Client: An isoleucine on a strand of the target lies against two phenylalanines of my nanobody, with acidic helix residues nearby. The target is a glutaredoxin domain-containing protein from Vitis.

Target sequence: MKCGITLTLFVLTASLCLPSSAAADHSSSDAAADFVKKTISSHKIAIFSKSYCPYCKRAKAVFKELNQVPYVVELDQREDGWNIQDALSGMVGRRTVPQVFINGKHIGGSDDTVEAYQSGDLAKLLGIAEEDSDDL

Starting nanobody: QVQLQESGGGLVQPGGSLRLSCAASGDVSSIFQVGWYRQSPGKQRELVATIFRSGRTTHVYSVKGRFTISRENAKNAWYLQMNSLKPEDTGVYYCHASLLSGSSSWGQGTQVTVSS

A model of the two together, with the target as the first chain:
């Protein structure tokens, strides 16, 4: 199951008595792109996520195992989440969640994060000791 | 330190093909992932495709089905096969390597021009 659910949009007739005050326009997509770039550049670990997504929970758990606290953007809990997801997909070529960034660099999704963790690459990218306890 | 050198750019007609190459030297074992980026006139540099250490690849929607990133491990080289080229693909193409140290390296770029 992929955690990239598209929300249904619908438009119904608006009352003719209301003046046109403000229409959402495409400048909100520029704001979303700026938000993504700022988020990635401002945090050591950034995860673009949906709160209900098992793959997102799995990626977060990897960082918990490493005693790291990621900055998490829960797209499903924001009014602009759709715009952020669109901007993000244009930047990384994937519309799925999670998408994980470390020190401004795209690590990938859940599978990529787990694989980097298991290989020791993730600890190196984070600048922490990669030594795992060898119980044997 | 990693140095990257791109080659394979040039002038091609619409519908044509080019193959870009990126050769790495230096501490190549530290490379975590490689990406191809492009910069069209008057625009910001944008991602085109990425290949991870695992061999997984991604391609942005505008090039899916036309461009393919690949790697030749024995030569420390990465490639971008570009088919069905369009005028909007015109730009300077850059190879980018992200390193395990957290640093990165860019090549100097190679010009791709698609016009009749």
């Amino acid at each position: 199951m992929k955690c990239g659910i598209t929300l249904t949009l619908f438009v119904l007739t608006a009352s003719l008595c209301l003046p046109s005050s403000a229409a959402a326009d495409h400048s909100s997509s520029d704001a979303a792109a700026d938000f993504v770039k700022k988020t990635i550049s401002s945090h050591k670990i950034a995860i673009f996520s949906k709160s209900y997504c098992p793959y997102c929970k799995r990626a977060k758990a990897v960082f918990k195992e490493l005693n790291q606290v990621p900055y998490v953007v829960e797209l499903d809990q924001r009014e602009d989440g759709w715009n952020i997801q669109d901007a993000l997909s244009g930047m990384v070529g994937r519309r799925t969640v999670p998408q994980v960034f470390i020190n401004g660099k795209h690590i990938g999704g859940s599978d990529d994060t787990v694989e980097a963790y298991q290989s020791g690459d993730l600890a190196k990218l984070l600048g922490i000791a990669e030594e795992d306890s060898d119980d044997l | 330190q990693v140095q990257l050198q791109e080659s394979g750019g040039g002038l091609v007609q619409p519908g044509g093909s080019l193959r870009l190459s990126c050769a790495a030297s230096g501490d190549v074992s530290s490379i975590f992932q490689v990406g191809w980026y492009r910069q069209s006139p008057g625009k910001q540099r944008e991602l085109v495709a990425t290949i991870f250490r695992s061999g997984r690849t991604t391609h942005v929607y505008s090039v899916k089905g036309r461009f393919t990133i690949s790697r030749e491990n024995a030569k420390n080289a990465w490639y971008l096969q570009m088919n069905s080229l369009k005028p909007e693909d015109t730009g300077v193409y850059y190879c980018h390597a992200s390193l395990l140290s957290g640093s990165s390296s860019w090549g100097q770029g190679t010009q791709v021009t698609v016009s009749s």

Consultant: That is target I107, met by binder F32 and F52, with numbering sequential along each chain rather than by an antibody scheme. All structures and binding effects here are computed, not measured. Each design is compared with the template, the best design so far.

Client: Binder R53, in CDR2, forms a salt bridge with target D121. What does R53V do?

Consultant: Computed binding goes down sharply, and the nanobody has no reliable placement. Valine has neither the charge nor the reach of arginine, so losing the salt bridge is the likely cause.

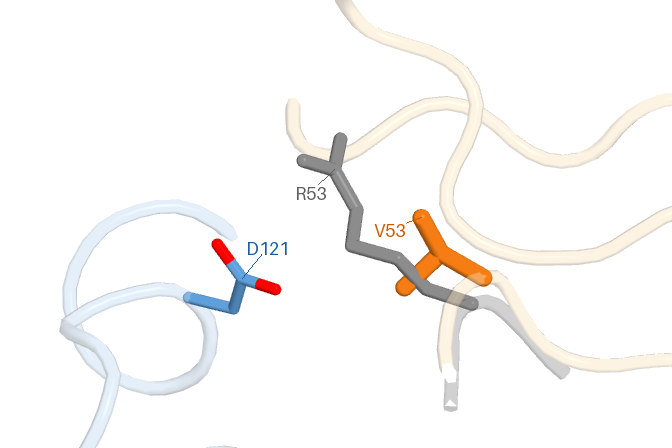
R53V laid onto the template's pose near target D121, with the old side chain gray, the new one orange and target residues blue. These views use one predicted model apiece and draw its polar contacts as dashes; some don't hold up in repeat predictions, and the text doesn't count them.

Client: Binder F32, in CDR1, rests on target I107, A116, D121 and L125, while F52, in CDR2, lies against I107 and G108. How about F32Y with F52W?

Consultant: The pair is predicted to bind far worse, and its contacts are uncertain. Larger rings may crowd the surface around target I107, though neither replacement can be blamed individually.

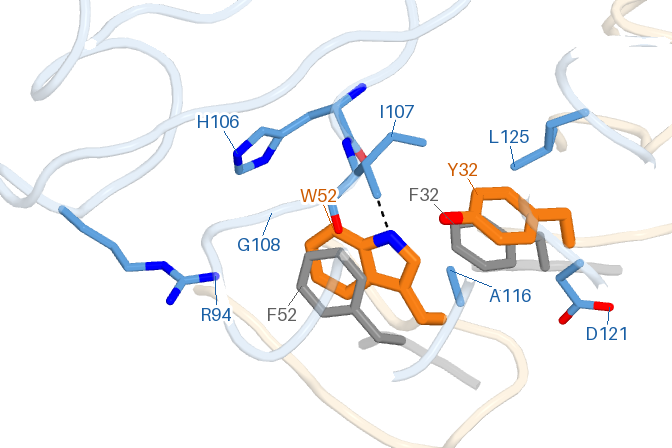
F32Y and F52W with target I107, G108, A116, D121 and L125.

Client: Binder Q33, in CDR1, hydrogen-bonds to the backbone of target H106. What about Q33F?

Consultant: The modelled interaction gets much weaker, with no trustworthy pose. A phenyl ring cannot make that hydrogen bond, which probably leaves the target strand without a polar partner.

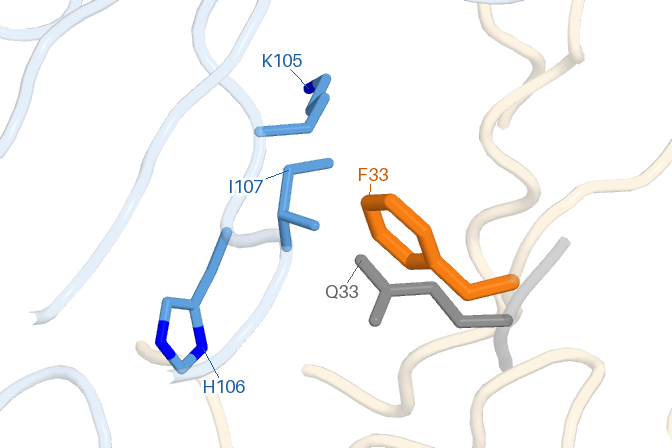
Q33F beside target K105, H106 and I107.

Client: In CDR2, binder R56 forms salt bridges with target D112 and E115. What happens with R56E?

Consultant: It is predicted to diminish binding greatly. No dependable arrangement emerges, but placing a carboxylate beside an acidic helix plausibly turns attraction into repulsion.

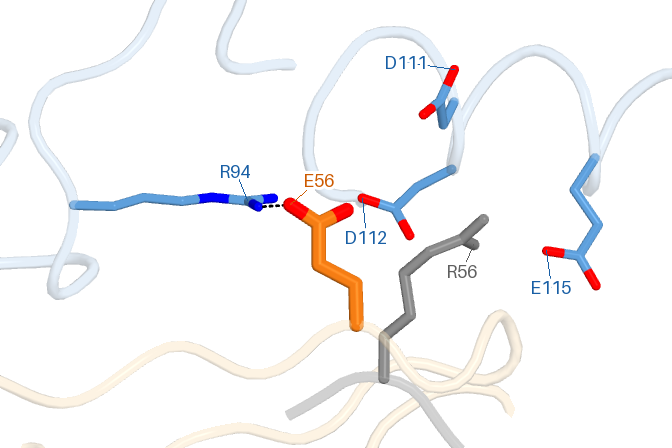
R56E with target R94, D111, D112 and E115.

Client: Binder S54, in the same loop, just grazes target E115. And S54E?

Consultant: Computed binding drops steeply, leaving the pose unresolved. Glutamate adds both length and negative charge near target E115, and either could be the trouble.

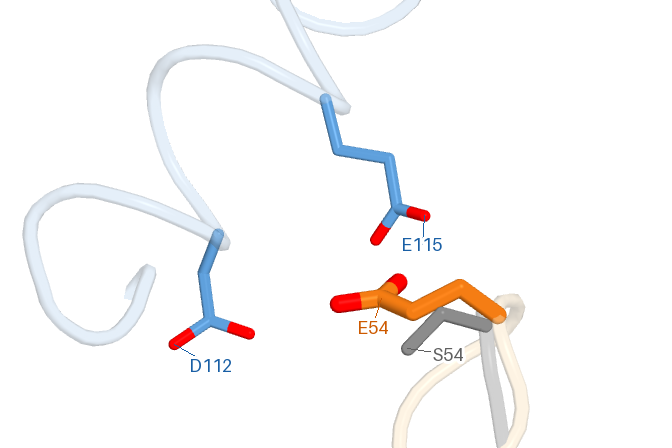
S54E laid onto the template's pose near target D112 and E115.

Client: Binder F32 covers the patch around target I107, and L99, in CDR3, brushes target L125. What of F32L with L99V?

Consultant: This design is predicted to bind much worse and cannot be placed with confidence. Both side chains shrink, so they may cover the hydrophobic patch less fully, but their effects are not separated.

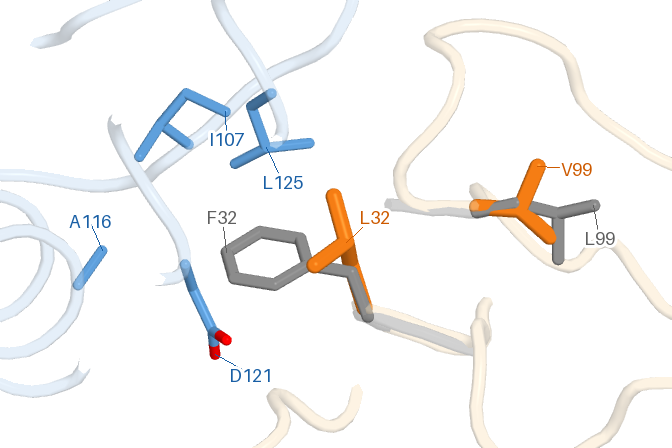
F32L and L99V laid onto the template's pose near target I107, A116, D121 and L125.

Client: Back at binder S54, on the fringe of target E115, what does S54I give?

Consultant: A far weaker modelled interaction, with no clear pose. Since uncharged isoleucine fares badly as glutamate does, charge alone seems insufficient as an explanation. The position may prefer something small and polar.

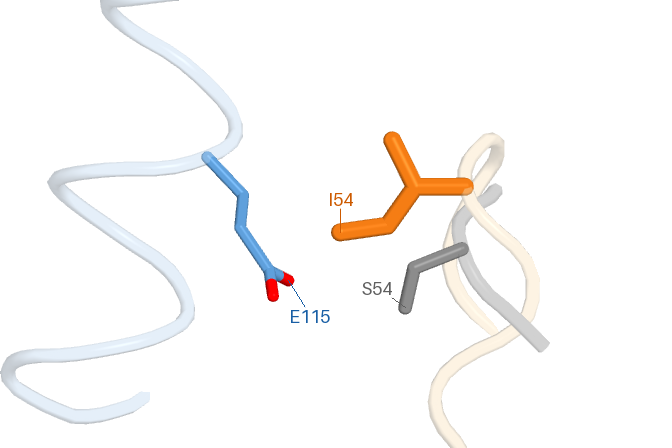
S54I beside target E115.

Client: Suppose S54H, by target E115, comes with T58E, where the binder's CDR2 threonine leans on target R94?

Consultant: Computed binding goes down, and the geometry is uncertain. Glutamate might seem a natural partner for arginine, but no such pairing is established. Histidine's bulk, the new charge or both could be responsible.

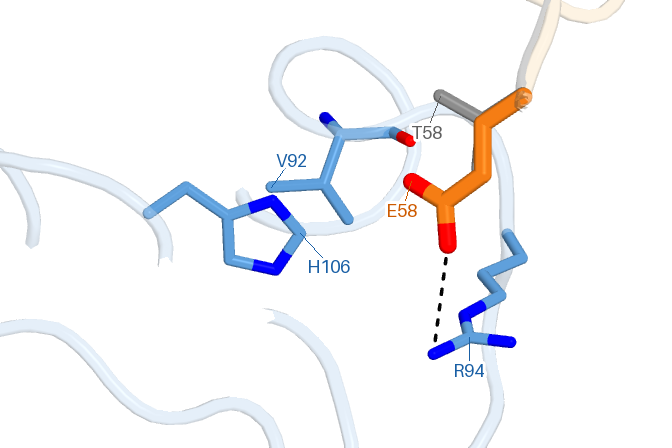
T58E with target V92, R94 and H106.

Client: Binder F52 sits against target I107 and G108. What does F52T do alone?

Consultant: It is predicted to diminish binding severely, and no convincing pose remains. In this template the ring probably supplies packing that threonine does not replace.

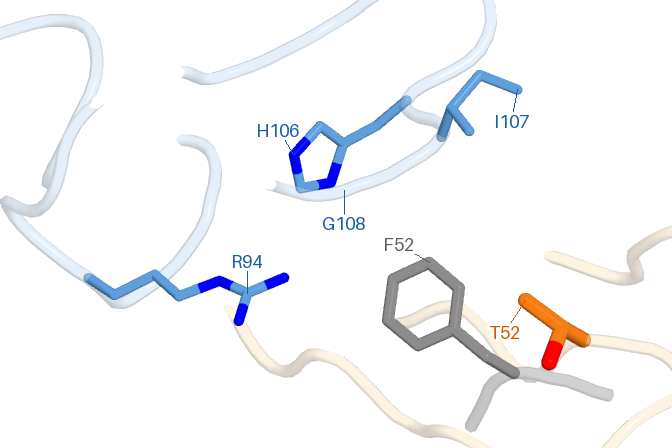
F52T with target R94, H106, I107 and G108.

Client: Binder S103, in CDR3, makes only glancing contact with target K105. How does S103V fare?

Consultant: Computed binding is essentially unchanged, so the template stays. Valine makes no lasting contact with the target, suggesting that this position contributes little to the interface.

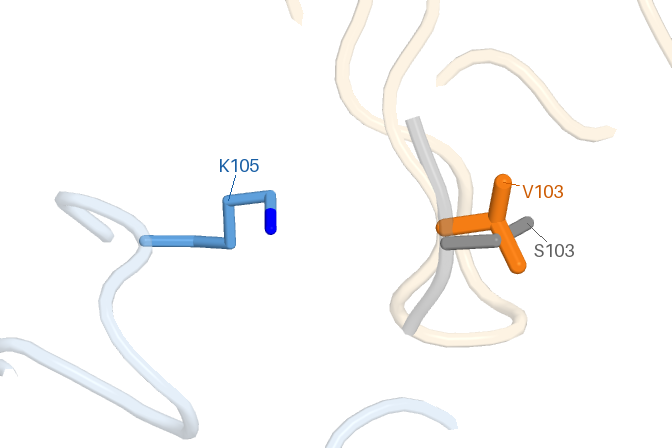
S103V near target K105.

Client: What if F52R replaces the binder ring lying on target I107 and G108?

Consultant: The modelled interaction gets weaker, without a well-defined pose. Acidic target residues are nearby, but a long, charged side chain may fit poorly against this nonpolar stretch of strand.

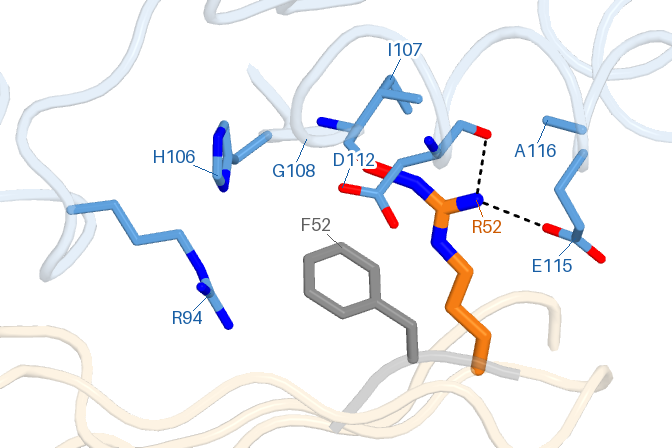
F52R with target I107, G108, D112 and E115.

Client: Binder T58 leans on target R94, and S104, in CDR3, skims target K105. What about T58N with S104E?

Consultant: Together they are predicted to boost binding, and both enter the template. Binder N58 keeps the contact with R94 and adds a hydrogen bond to the backbone of target V92. Binder E104 forms a salt bridge with K105, presumably helped by its longer reach. Either new polar contact could account for the gain.

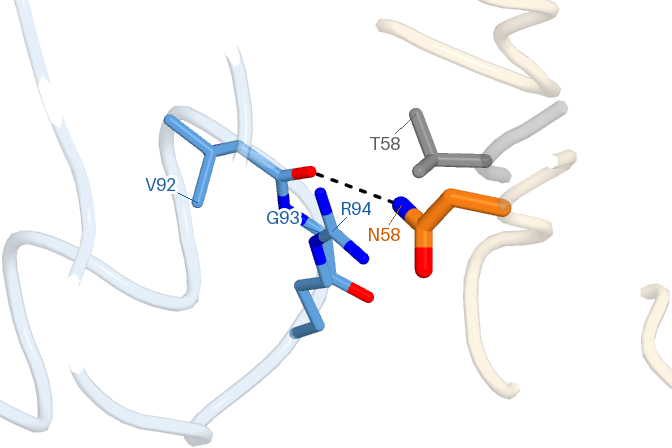
T58N with target V92, G93 and R94.

Client: With binder N58 touching target V92 and R94, and S54 still grazing E115, what do S54Q and N58D do?

Consultant: The design is predicted to bind worse, so the template stands. Binder D58 gains a salt bridge with R94 but loses the backbone hydrogen bond. Binder Q54 settles against E115, while R56 loses its salt bridge to that glutamate. The new charge pair apparently fails to repay those losses, though the blame cannot be divided.

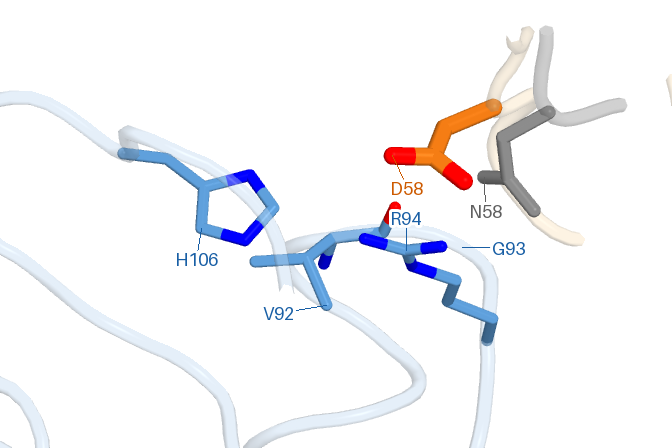
N58D with target V92, G93, R94 and H106.

Client: Binder E104 pairs its charge with target K105. What follows from E104Y?

Consultant: Computed binding falls. Tyrosine hardly reaches the lysine, and the salt bridge is gone. This single replacement suggests that the charge pair is useful, and E104 stays.

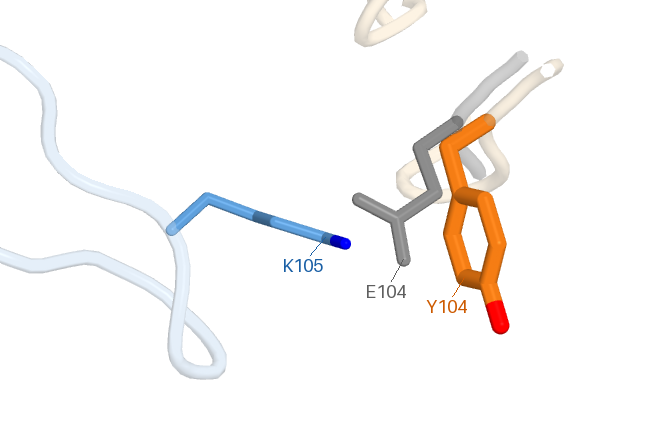
E104Y beside target K105.

Client: Binder S98, in CDR3, lay against target K105 at the start but has no steady contact in this template. How about S98L?

Consultant: The modelled interaction gets much stronger, and this becomes the template. Leucine presses against K105, probably using the lysine's hydrocarbon stem while leaving its charged tip available to binder E104. Elsewhere, binder F32 picks up contact with target A116 and S54 hydrogen-bonds to E115, while binder L100 loses target L125. Some of the gain may therefore come from a shift across the interface.

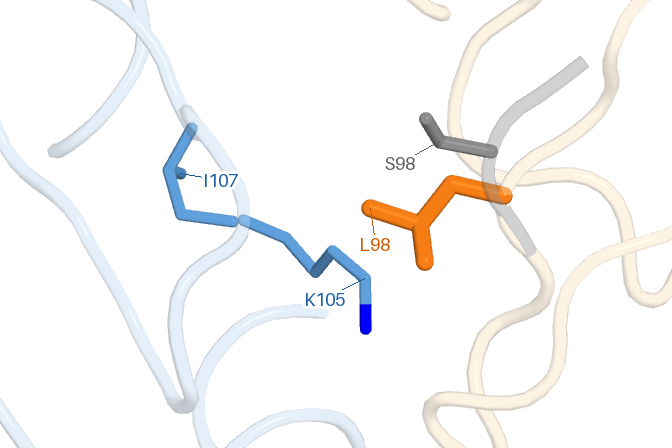
S98L with target K105 and I107.

Client: In CDR3, binder L98 now rests on target K105, and L100 on D121 and K124. What do L98M and L100M give?

Consultant: Computed binding goes down a long way, with no credible pose, so both leucines stay. Flexible, unbranched methionine may pack less firmly at one or both positions.

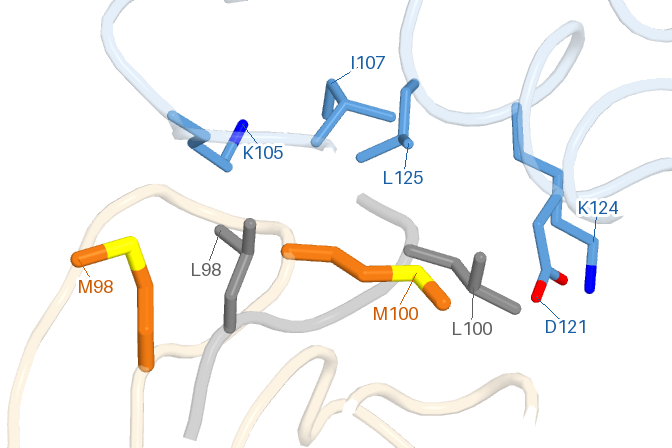
L98M and L100M with target K105, I107, D121, K124 and L125.

Client: Binder Q33 hydrogen-bonds to the backbone of target H106, and F52 now touches I107, G108 and D112. What about Q33K with F52S?

Consultant: This design is predicted to bind better, and both replacements join the template. Binder K33 keeps the backbone hydrogen bond, while S52 only brushes target E115. Those contacts do not explain the gain, especially given the large loss with F52T. Lysine or the earlier changes may make the ring dispensable, but neither replacement is examined alone.

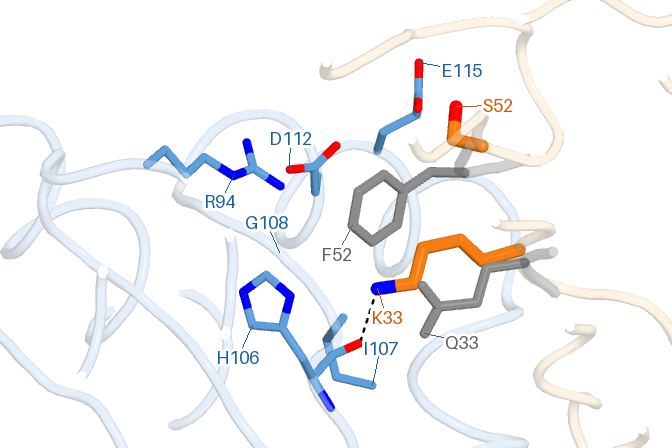
Q33K and F52S with target H106, I107, G108, D112 and E115.

Client: Binder F32 still covers target I107, A116, D121 and L125, and G102, in CDR3, lightly touches K105. What do F32L and G102A do?

Consultant: They are predicted to diminish binding greatly, and neither is kept. Binder L32 retains only D121, while A102 makes faint contact with target N103, K105 and L125. Lost hydrophobic packing is the likely cause, consistent with the earlier design containing F32L, although alanine could also strain the loop.

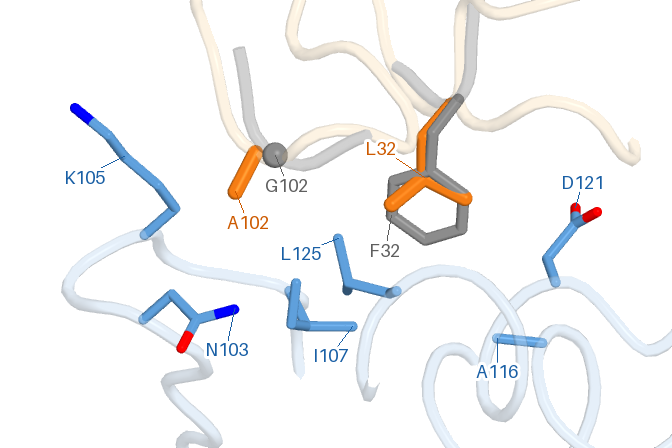
F32L and G102A with target N103, K105, I107, A116, D121 and L125.

Client: Which design is best overall?

Consultant: The one carrying Q33K, F52S, T58N, S98L and S104E. It is predicted to bind far better than the start, with a confidently modelled interface.

Its sequence: QVQLQESGGGLVQPGGSLRLSCAASGDVSSIFKVGWYRQSPGKQRELVATISRSGRTNHVYSVKGRFTISRENAKNAWYLQMNSLKPEDTGVYYCHALLLSGSESWGQGTQVTVSS

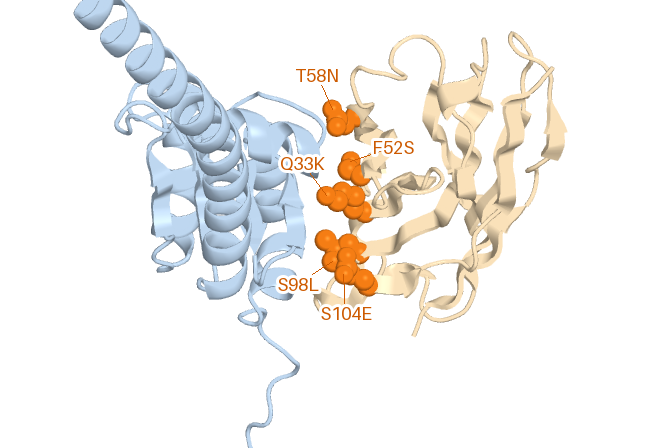
The whole final complex, with the target pale blue, the binder pale orange and side chains that differ from the start as orange spheres.

Client: What does this target want from a binder?

Consultant: The predictions favor a hydrophobic center flanked by matched charges. Binder F32 covers target I107, A116, D121 and L125, with L100 alongside on D121 and K124, while framework L47 rests on target V92. Arginines suit the acidic helices: binder R53 pairs with D121, and R56 with D111, D112 and E115. Target K105 is best served by both leucine at binder position 98 and glutamate at 104.

They also favor a hydrogen-bonding side chain at binder position 33 for the backbone of target H106, a small serine at 54 for E115, and asparagine at 58 against R94. Serine at 52 is supported only together with K33 in the improved template.

Computed binding argues against removing either arginine, enlarging S54, or putting an aromatic ring at 33 or 104. Replacing F32 or exchanging L98 and L100 for methionine also looks unfavorable, though that evidence comes only from paired replacements.